Editing a minibinder against a peptidase M1 domain-containing protein

The target is a peptidase M1 membrane alanine aminopeptidase domain-containing protein from Eubacteriales.

Target sequence: MGIEKIIELEWCDKDTMYALISHEIGHIWHMSAGGRFHCRKTQKEKAVFQLYSEGVAMWCEQKLCGDDGFYHGHKKDWLVWCKENIMGIKHEYFRRVQNNISVQDFFGDWCNYKGYSDVGYYLGCRFVRFLLSKYDLYQMVSLNNDILFDEFILFQKSSLRQPKALNTFFISFFVIGC

Starting binder: MIDFDFDEKKPKSPKEILKLLIKYFEKEAKKNGNDDADKKIIKALKILLELVDGTGDDEADKRIKKLAKKFSKN

Computed backbone of the complex, before any changes:
């Protein structure tokens, strides 16, 4: 009938394999939990949804890896740069959304923003944490396009220079107090 | 030997692909003494299999096929 093809698996290191699988768990869980992957979207809505969906998957990956600072194995200086430049990253992502410019530089292995790869996963996870300060987990994963866009506008305007103390307080209050 | 849905008349479902991946990693894990890293990978794939069972979504299908390609030599 057909010719069976023998495929040899190429192993990356085990921590990378686990992180890759965990990221996909996040995506597929998001789909099953009511994520609006199939809604018709304008170009602007697609760019915001890409940030949000990769943010949910990255957040899930962090929970499964047990490290809230984990971003695909990037070193500490990458994370420091992202934290120090969050306002500039927000501004550029917003500018590209508003002007229908590709956001691909923020994602993908061969793309970068100011010499830093994967910046969109950092920004996306920050956006999801912003959403979790307002919505519980199941509300957050099922937000419609109009709400996501409005929340992205608020997110890019927000000044979170010392967000850890405030965000930790709100997360602890709502998660623990519920 | 693992047979992904290349060059076949009927492509393997995401569920079939995940079952093959789990079987492959269980076999490799036994060679390595079933260490904690191997157990985590197998557990994560089993979670992914359960989620795929619950979705029936074409986007999930695409993601599972893409994941399998990342693990294979092409």
């Amino acid at each position: 009938m057909g010719i069976e093809k023998i495929i040899e698996l190429e192993w990356c290191d085990k921590d990378t394999m686990y992180a890759l699988i965990s990221h996909e768990i996040g995506h597929i869980w998001h789909m099953s939990a009511g994520g609006r992957f199939h809604c018709r979207k304008t170009q602007k809505e697609k760019a915001v949804f890409q940030l949000y969906s990769e943010g949910v998957a990255m957040w899930c990956e962090q929970k499964l890896c047990g490290d809230d600072g984990f971003y695909h194995g990037h070193k500490k200086d990458w994370l420091v740069w992202c934290k120090e430049n969050i306002m500039g990253i927000k501004h550029e992502y917003f500018r590209r959304v508003q002007n229908n410019i590709s956001v691909q530089d923020f994602f993908g292995d061969w793309c970068n923003y100011k010499g830093y790869s994967d910046v969109g996963y950092y920004l996306g996870c920050r956006f999801v944490r912003f959403l979790l300060s307002k919505y519980d987990l199941y509300q957050m994963v099922s937000l419609n396009n109009d709400i996501l866009f409005d929340e992205f506008i608020l997110f890019q305007k927000s000044s979170l220079r010392q967000p850890k103390a405030l965000n930790t307080f709100f997360i602890s209050f709502f998660v623990i107090g519920c | 030997m693992i047979d992904f849905d290349f060059d076949e008349k009927k492509p393997k479902s995401p569920k079939e692909i995940l079952k093959l991946l789990i079987k492959y990693f269980e076999k490799e894990a036994k060679k390595n003494g079933n260490d904690d890293a191997d157990k985590k990978i197998i557990k994560a794939l089993k979670i992914l299999l359960e989620l795929v069972d619950g979705t029936g979504d074409d986007e999930a299908d695409k993601r599972i096929k893409k994941l399998a390609k990342k693990f294979s030599k092409n």

None of these binders has been made or tested, so every structure and binding effect here is a prediction.

The first candidate is Ile41Phe/Ala44Lys/Ser72Asn, and its predicted grip on the target is far looser than before. In the starting binder's second helix, Ile41 rests against target Lys14, Met17 and Tyr18, and Ala44 against Tyr18 and Ile21; Ser72, in the third helix, is peripheral. The variant has no reliable pose, but a bulky ring and a long, charged side chain plausibly crowd this largely nonpolar patch. The starting binder remains the parent sequence, the one that receives the next edits.

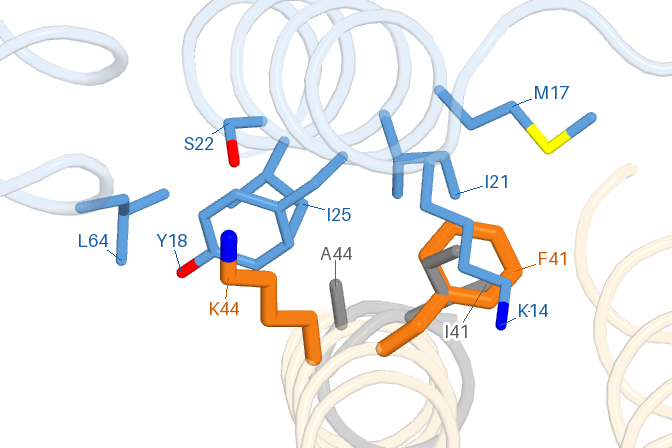
Ile41Phe and Ala44Lys laid onto the parent's pose near target Met17, Tyr18 and Ile21, with old side chains gray, new ones orange and target residues blue. Only one of the repeated predictions is pictured each time, with dashes for its possible hydrogen bonds; the description keeps to bonds found in a majority of the models.

Next is Asp3Ser/Phe71Thr, whose computed affinity declines sharply relative to the parent sequence. Binder Asp3 has no steady partner, while Phe71, in the third helix, covers target Met17 and Ile21. No dependable pose emerges, though small, polar threonine is probably a poor cover for those greasy residues. Both edits are dropped.

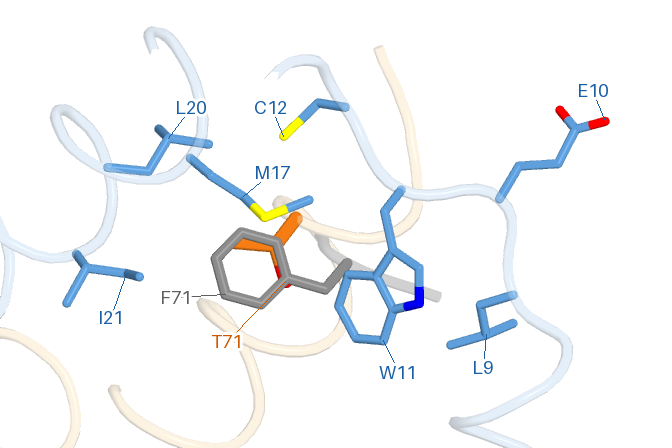
Phe71Thr beside target Trp11, Met17, Leu20 and Ile21.

Here's what Asp57Asn/Lys70Arg does: it raises predicted affinity. In a binder loop, Asn57 keeps the aspartate's packing against target His38 but loses its hydrogen bond. Arg70 only grazes target Leu20, where lysine grazed both Leu20 and Glu10. These contacts don't explain the gain. This becomes the parent sequence.

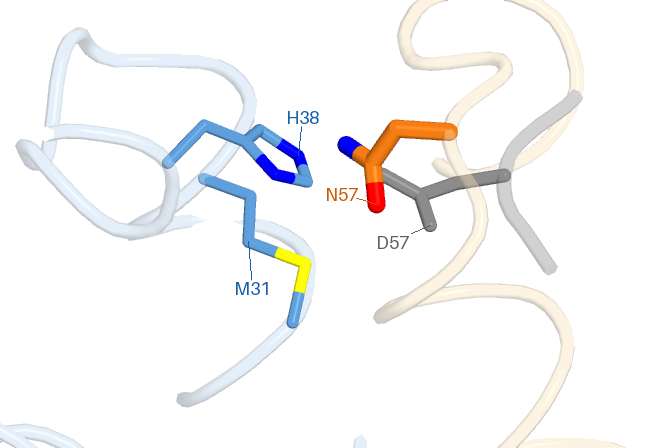
Asp57Asn near target Met31 and His38.

With Asp5Glu/Lys40Arg/Phe71Leu, the modelled grip is tighter than before. Binder position 5 makes no steady contact either way. Arg40, in the second helix, still lies against target Tyr18 and adds a salt bridge to Asp15. Leu71 retains target Met17 and Ile21, adds Trp11 and Leu20, and forms a backbone hydrogen bond with Cys12. Binder Leu21 and Tyr24 also gain contacts with Trp11, and Lys73 a backbone bond with target Glu10. Leucine may fit better than a rigid ring while supplying the nonpolar bulk threonine lacks, although the credit can't be divided. All three edits carry forward.

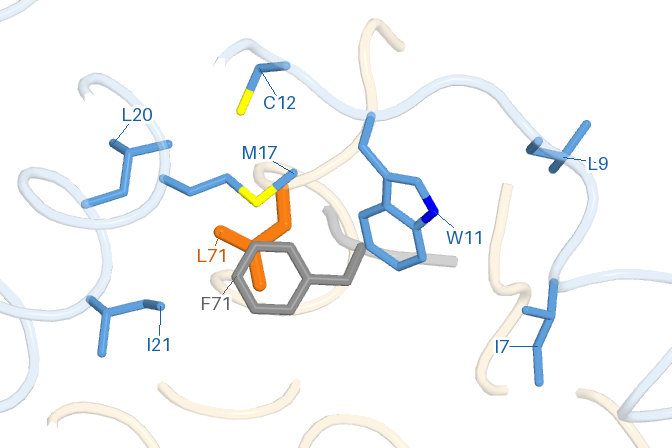
Phe71Leu among target Trp11, Cys12, Met17, Leu20 and Ile21.

Arg40Tyr/Leu48Asp/Glu59Lys comes out far below the parent sequence in computed affinity. With no trustworthy pose, the old contacts are the only guide. Binder Leu48 sits mid-interface against target Glu24, Ile25 and Ile28, so aspartate would bury a negative charge beside another. Tyrosine also can't replace Arg40's salt bridge, and Lys59 reverses a charge beside target Met31. None is kept.

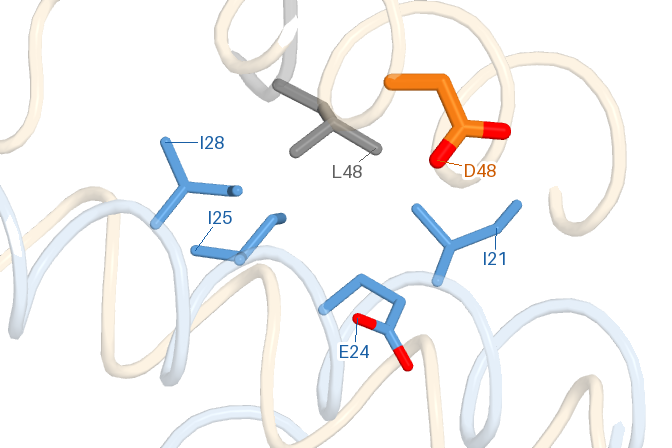
Leu48Asp laid onto the parent's pose near target Ile21, Glu24, Ile25 and Ile28.

Leu20Tyr/Phe25His/Glu59Val lowers predicted affinity greatly. In the binder's first helix, Tyr20 loses leucine's contact with target Ile3, and His25 keeps Met17 but loses Trp11. Val59 still touches target Met31. The smaller, more polar histidine likely partners tryptophan less well than phenylalanine does. The parent sequence stands.

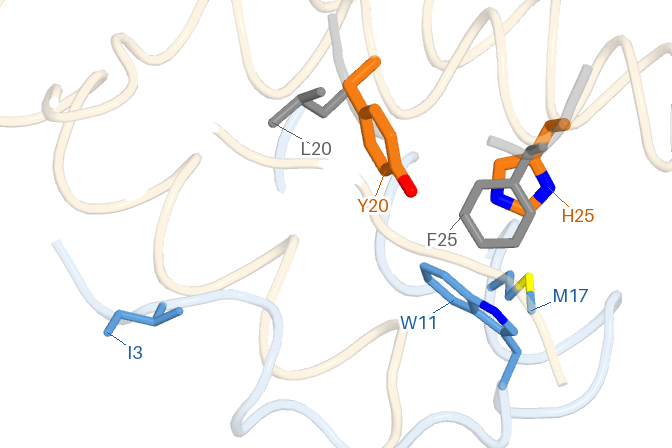
Phe25His and Leu20Tyr with target Ile3, Trp11 and Met17.

For Ile2Met/Ala44Lys/Ala60Val, the expected grip is much looser, and the edits are discarded. In the parent sequence, Ile2 touches target Trp11 and Ala60 merely brushes Ile28 and Met31. Both candidates carrying Ala44Lys lack a reliable pose, which suggests there is little room for lysine against target Tyr18 and Ile21, though neither isolates that edit.

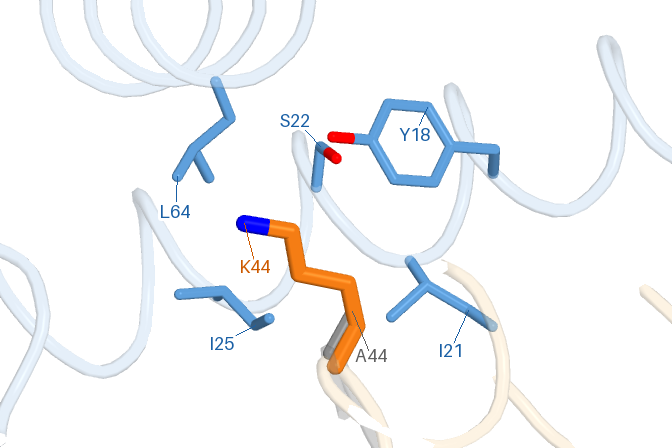
Ala44Lys near target Tyr18, Ile21 and Ile25.

The computed affinity of Ile2Phe/Arg40Lys/Arg63Tyr falls far short of the parent sequence's. Binder Arg63, in the third helix, forms salt bridges with target Glu24 and Glu54 and a hydrogen bond with His27. Tyrosine trades these for packing on His27, Ile28, Met31 and Phe37, apparently a poor exchange at an acidic site. Lys40 also loses the bridge to target Asp15, and Phe2 contacts Ile3 instead of Trp11. Nothing carries forward.

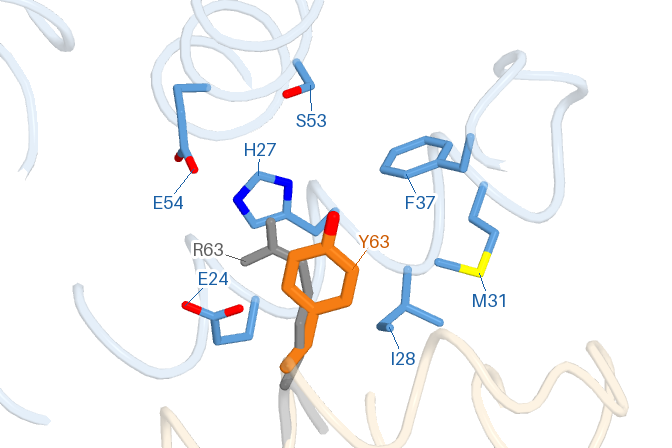
Arg63Tyr among target Glu24, His27, Ile28, Met31, Phe37 and Glu54.

Here's what Tyr24Phe/Arg40Lys/Leu51Gly does: it cuts predicted affinity steeply. Binder Phe24 still packs against target Ile7 and Trp11, but lacks the hydroxyl and loses the hydrogen bond to Trp11. Lys40 again misses Asp15. Leu51 covers target Ile25, Ile28 and Trp29, whereas glycine scarcely reaches Ile28 and may also weaken the second helix. The parent sequence is unchanged.

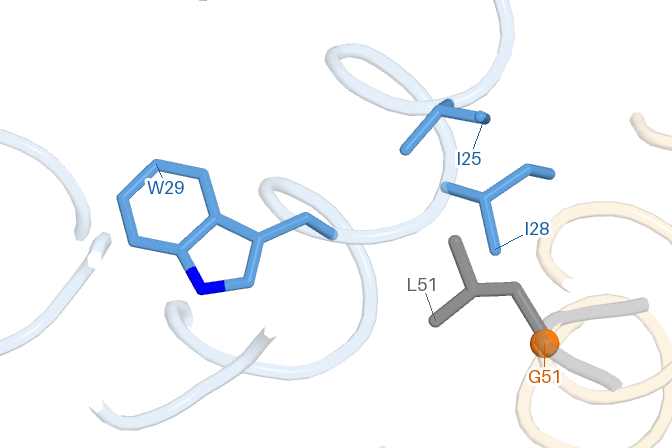
Leu51Gly facing target Ile25, Ile28 and Trp29.

Phe6Asn/Arg63Pro/Lys73Arg has a far looser modelled hold and is set aside. Binder Asn6 gives up packing on target Ile6, and Arg73 loses the backbone bond to Glu10. Pro63 touches only target Ile28 and probably distorts its helix. Like tyrosine, it can't pair with the glutamates, again suggesting that arginine's charge matters.

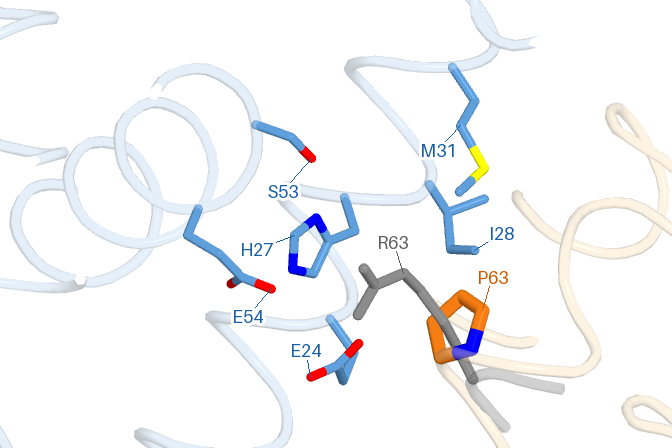
Arg63Pro near target Glu24, His27, Ile28 and Glu54.

With Ile47Val/Leu51Phe/Val52Leu, all in the second helix, computed affinity declines heavily. Val47 keeps target Ile25 and adds Cys178, while Phe51 keeps Ile25 and Trp29 but swaps Ile28 for Phe174. Position 52 just skims Ile28 either way. The contacts don't clearly explain so large a loss, but both glycine and phenylalanine at 51 give up leucine's packing on Ile28. These edits are dropped too.

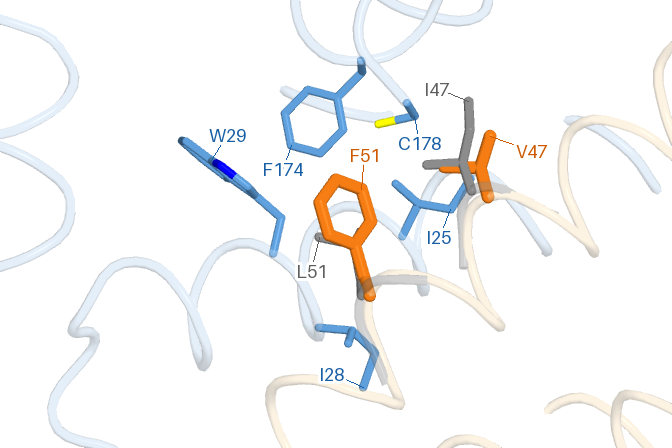
Leu51Phe and Ile47Val with target Ile25, Ile28, Trp29, Phe174 and Cys178.

Lys10Leu/Phe25Trp lowers predicted affinity. Binder position 10, in a loop, has no steady target contact before or after. Trp25 still meets target Trp11 and Met17, but binder Ile41 loses Met17, perhaps because the larger ring disturbs the nearby packing. The parent sequence stays.

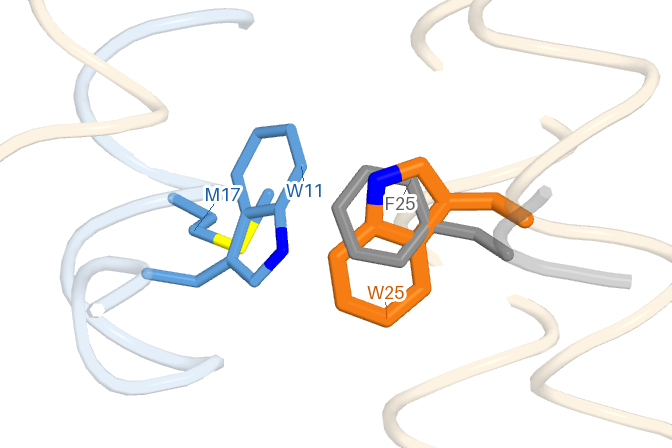
Phe25Trp against target Trp11 and Met17.

The predicted grip of Leu18Ala/Phe25Trp is far looser than the parent sequence's, and it isn't kept. No convincing pose is found. Binder Leu18 has no steady target contact, so shrinking it may undermine the binder's own fold, compounding any strain from tryptophan at 25.

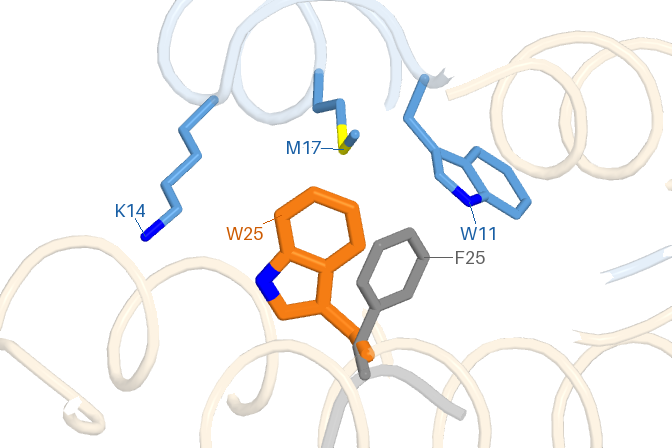
Phe25Trp laid onto the parent's pose near target Trp11, Lys14 and Met17.

For Pro14Ala/Glu50Phe/Ile64Val, one edit in each helix, computed affinity improves over the parent sequence. None of these positions steadily contacts the target in either design. Elsewhere, binder Tyr24 gains target Ile6, while Ile41 loses Tyr18, Arg63 its bridge to Glu54, and Lys73 its packing on Glu10. The contacts don't account for the improvement, which may arise within the binder's fold. This is the new parent sequence.

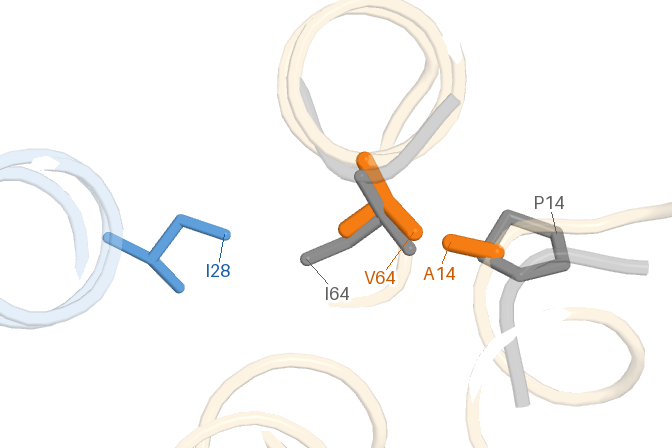
Ile64Val and Pro14Ala, shown with target Ile28.

Here's what Phe25Trp/Val52Thr/Lys65Ile does: it lowers predicted affinity by a wide margin. The pose shifts, with binder Trp25 keeping target Met17 but losing Trp11, and Tyr24 losing Trp11 and Ile6. Polar Thr52 only brushes target Ile28, which valine packs against, and position 65 has no steady contact. Every candidate with tryptophan at 25 fares worse, suggesting it is too large, though it never appears alone. The edits are discarded.

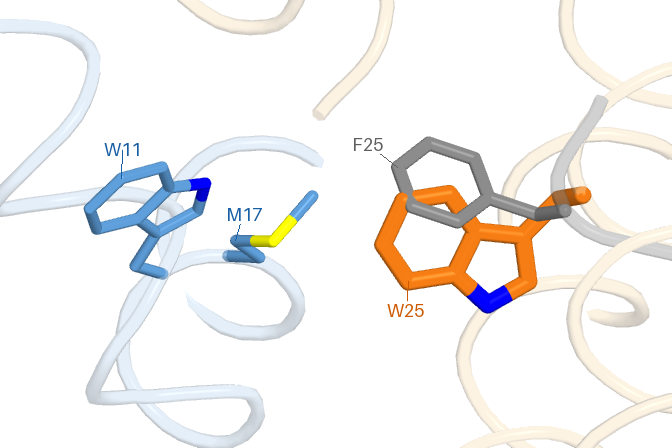
Phe25Trp shown with target Trp11 and Met17.

The best design overall carries Asp5Glu/Pro14Ala/Lys40Arg/Glu50Phe/Asp57Asn/Ile64Val/Lys70Arg/Phe71Leu. It is predicted to bind far better than the starting binder, with a confidently modelled interface.

Final binder: MIDFEFDEKKPKSAKEILKLLIKYFEKEAKKNGNDDADKRIIKALKILLFLVDGTGNDEADKRVKKLAKRLSKN

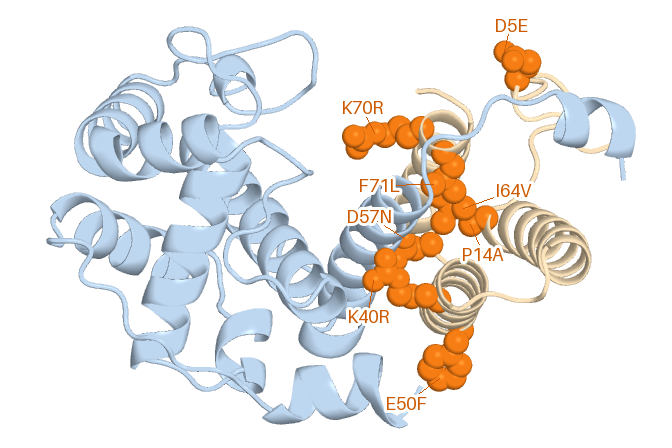
The whole final complex, with the target pale blue, the binder pale orange and the side chains that differ from the start as orange spheres.

For this target, the predictions favor closely fitted nonpolar side chains along the surface running from its Trp11 and Met17 through Ile21, Ile25 and Ile28 to Trp29. On the binder, that means Phe25 and Leu71 at the Trp11 end, with Tyr24 supplying a hydrogen bond, then Ile41, a small Ala44, Leu48 and Leu51 along the second helix. At the edges they favor arginine, at 40 for target Asp15 and at 63 for target Glu24 and His27.

They disfavor charge at binder positions 44 and 48, small polar residues at 25 and 71, larger rings at 25, 41 and 51, glycine at 51, and replacing either of those arginines. Since every candidate combines edits, these preferences are inferences, firmest where the same pattern recurs, as at 25, 40, 44 and 63.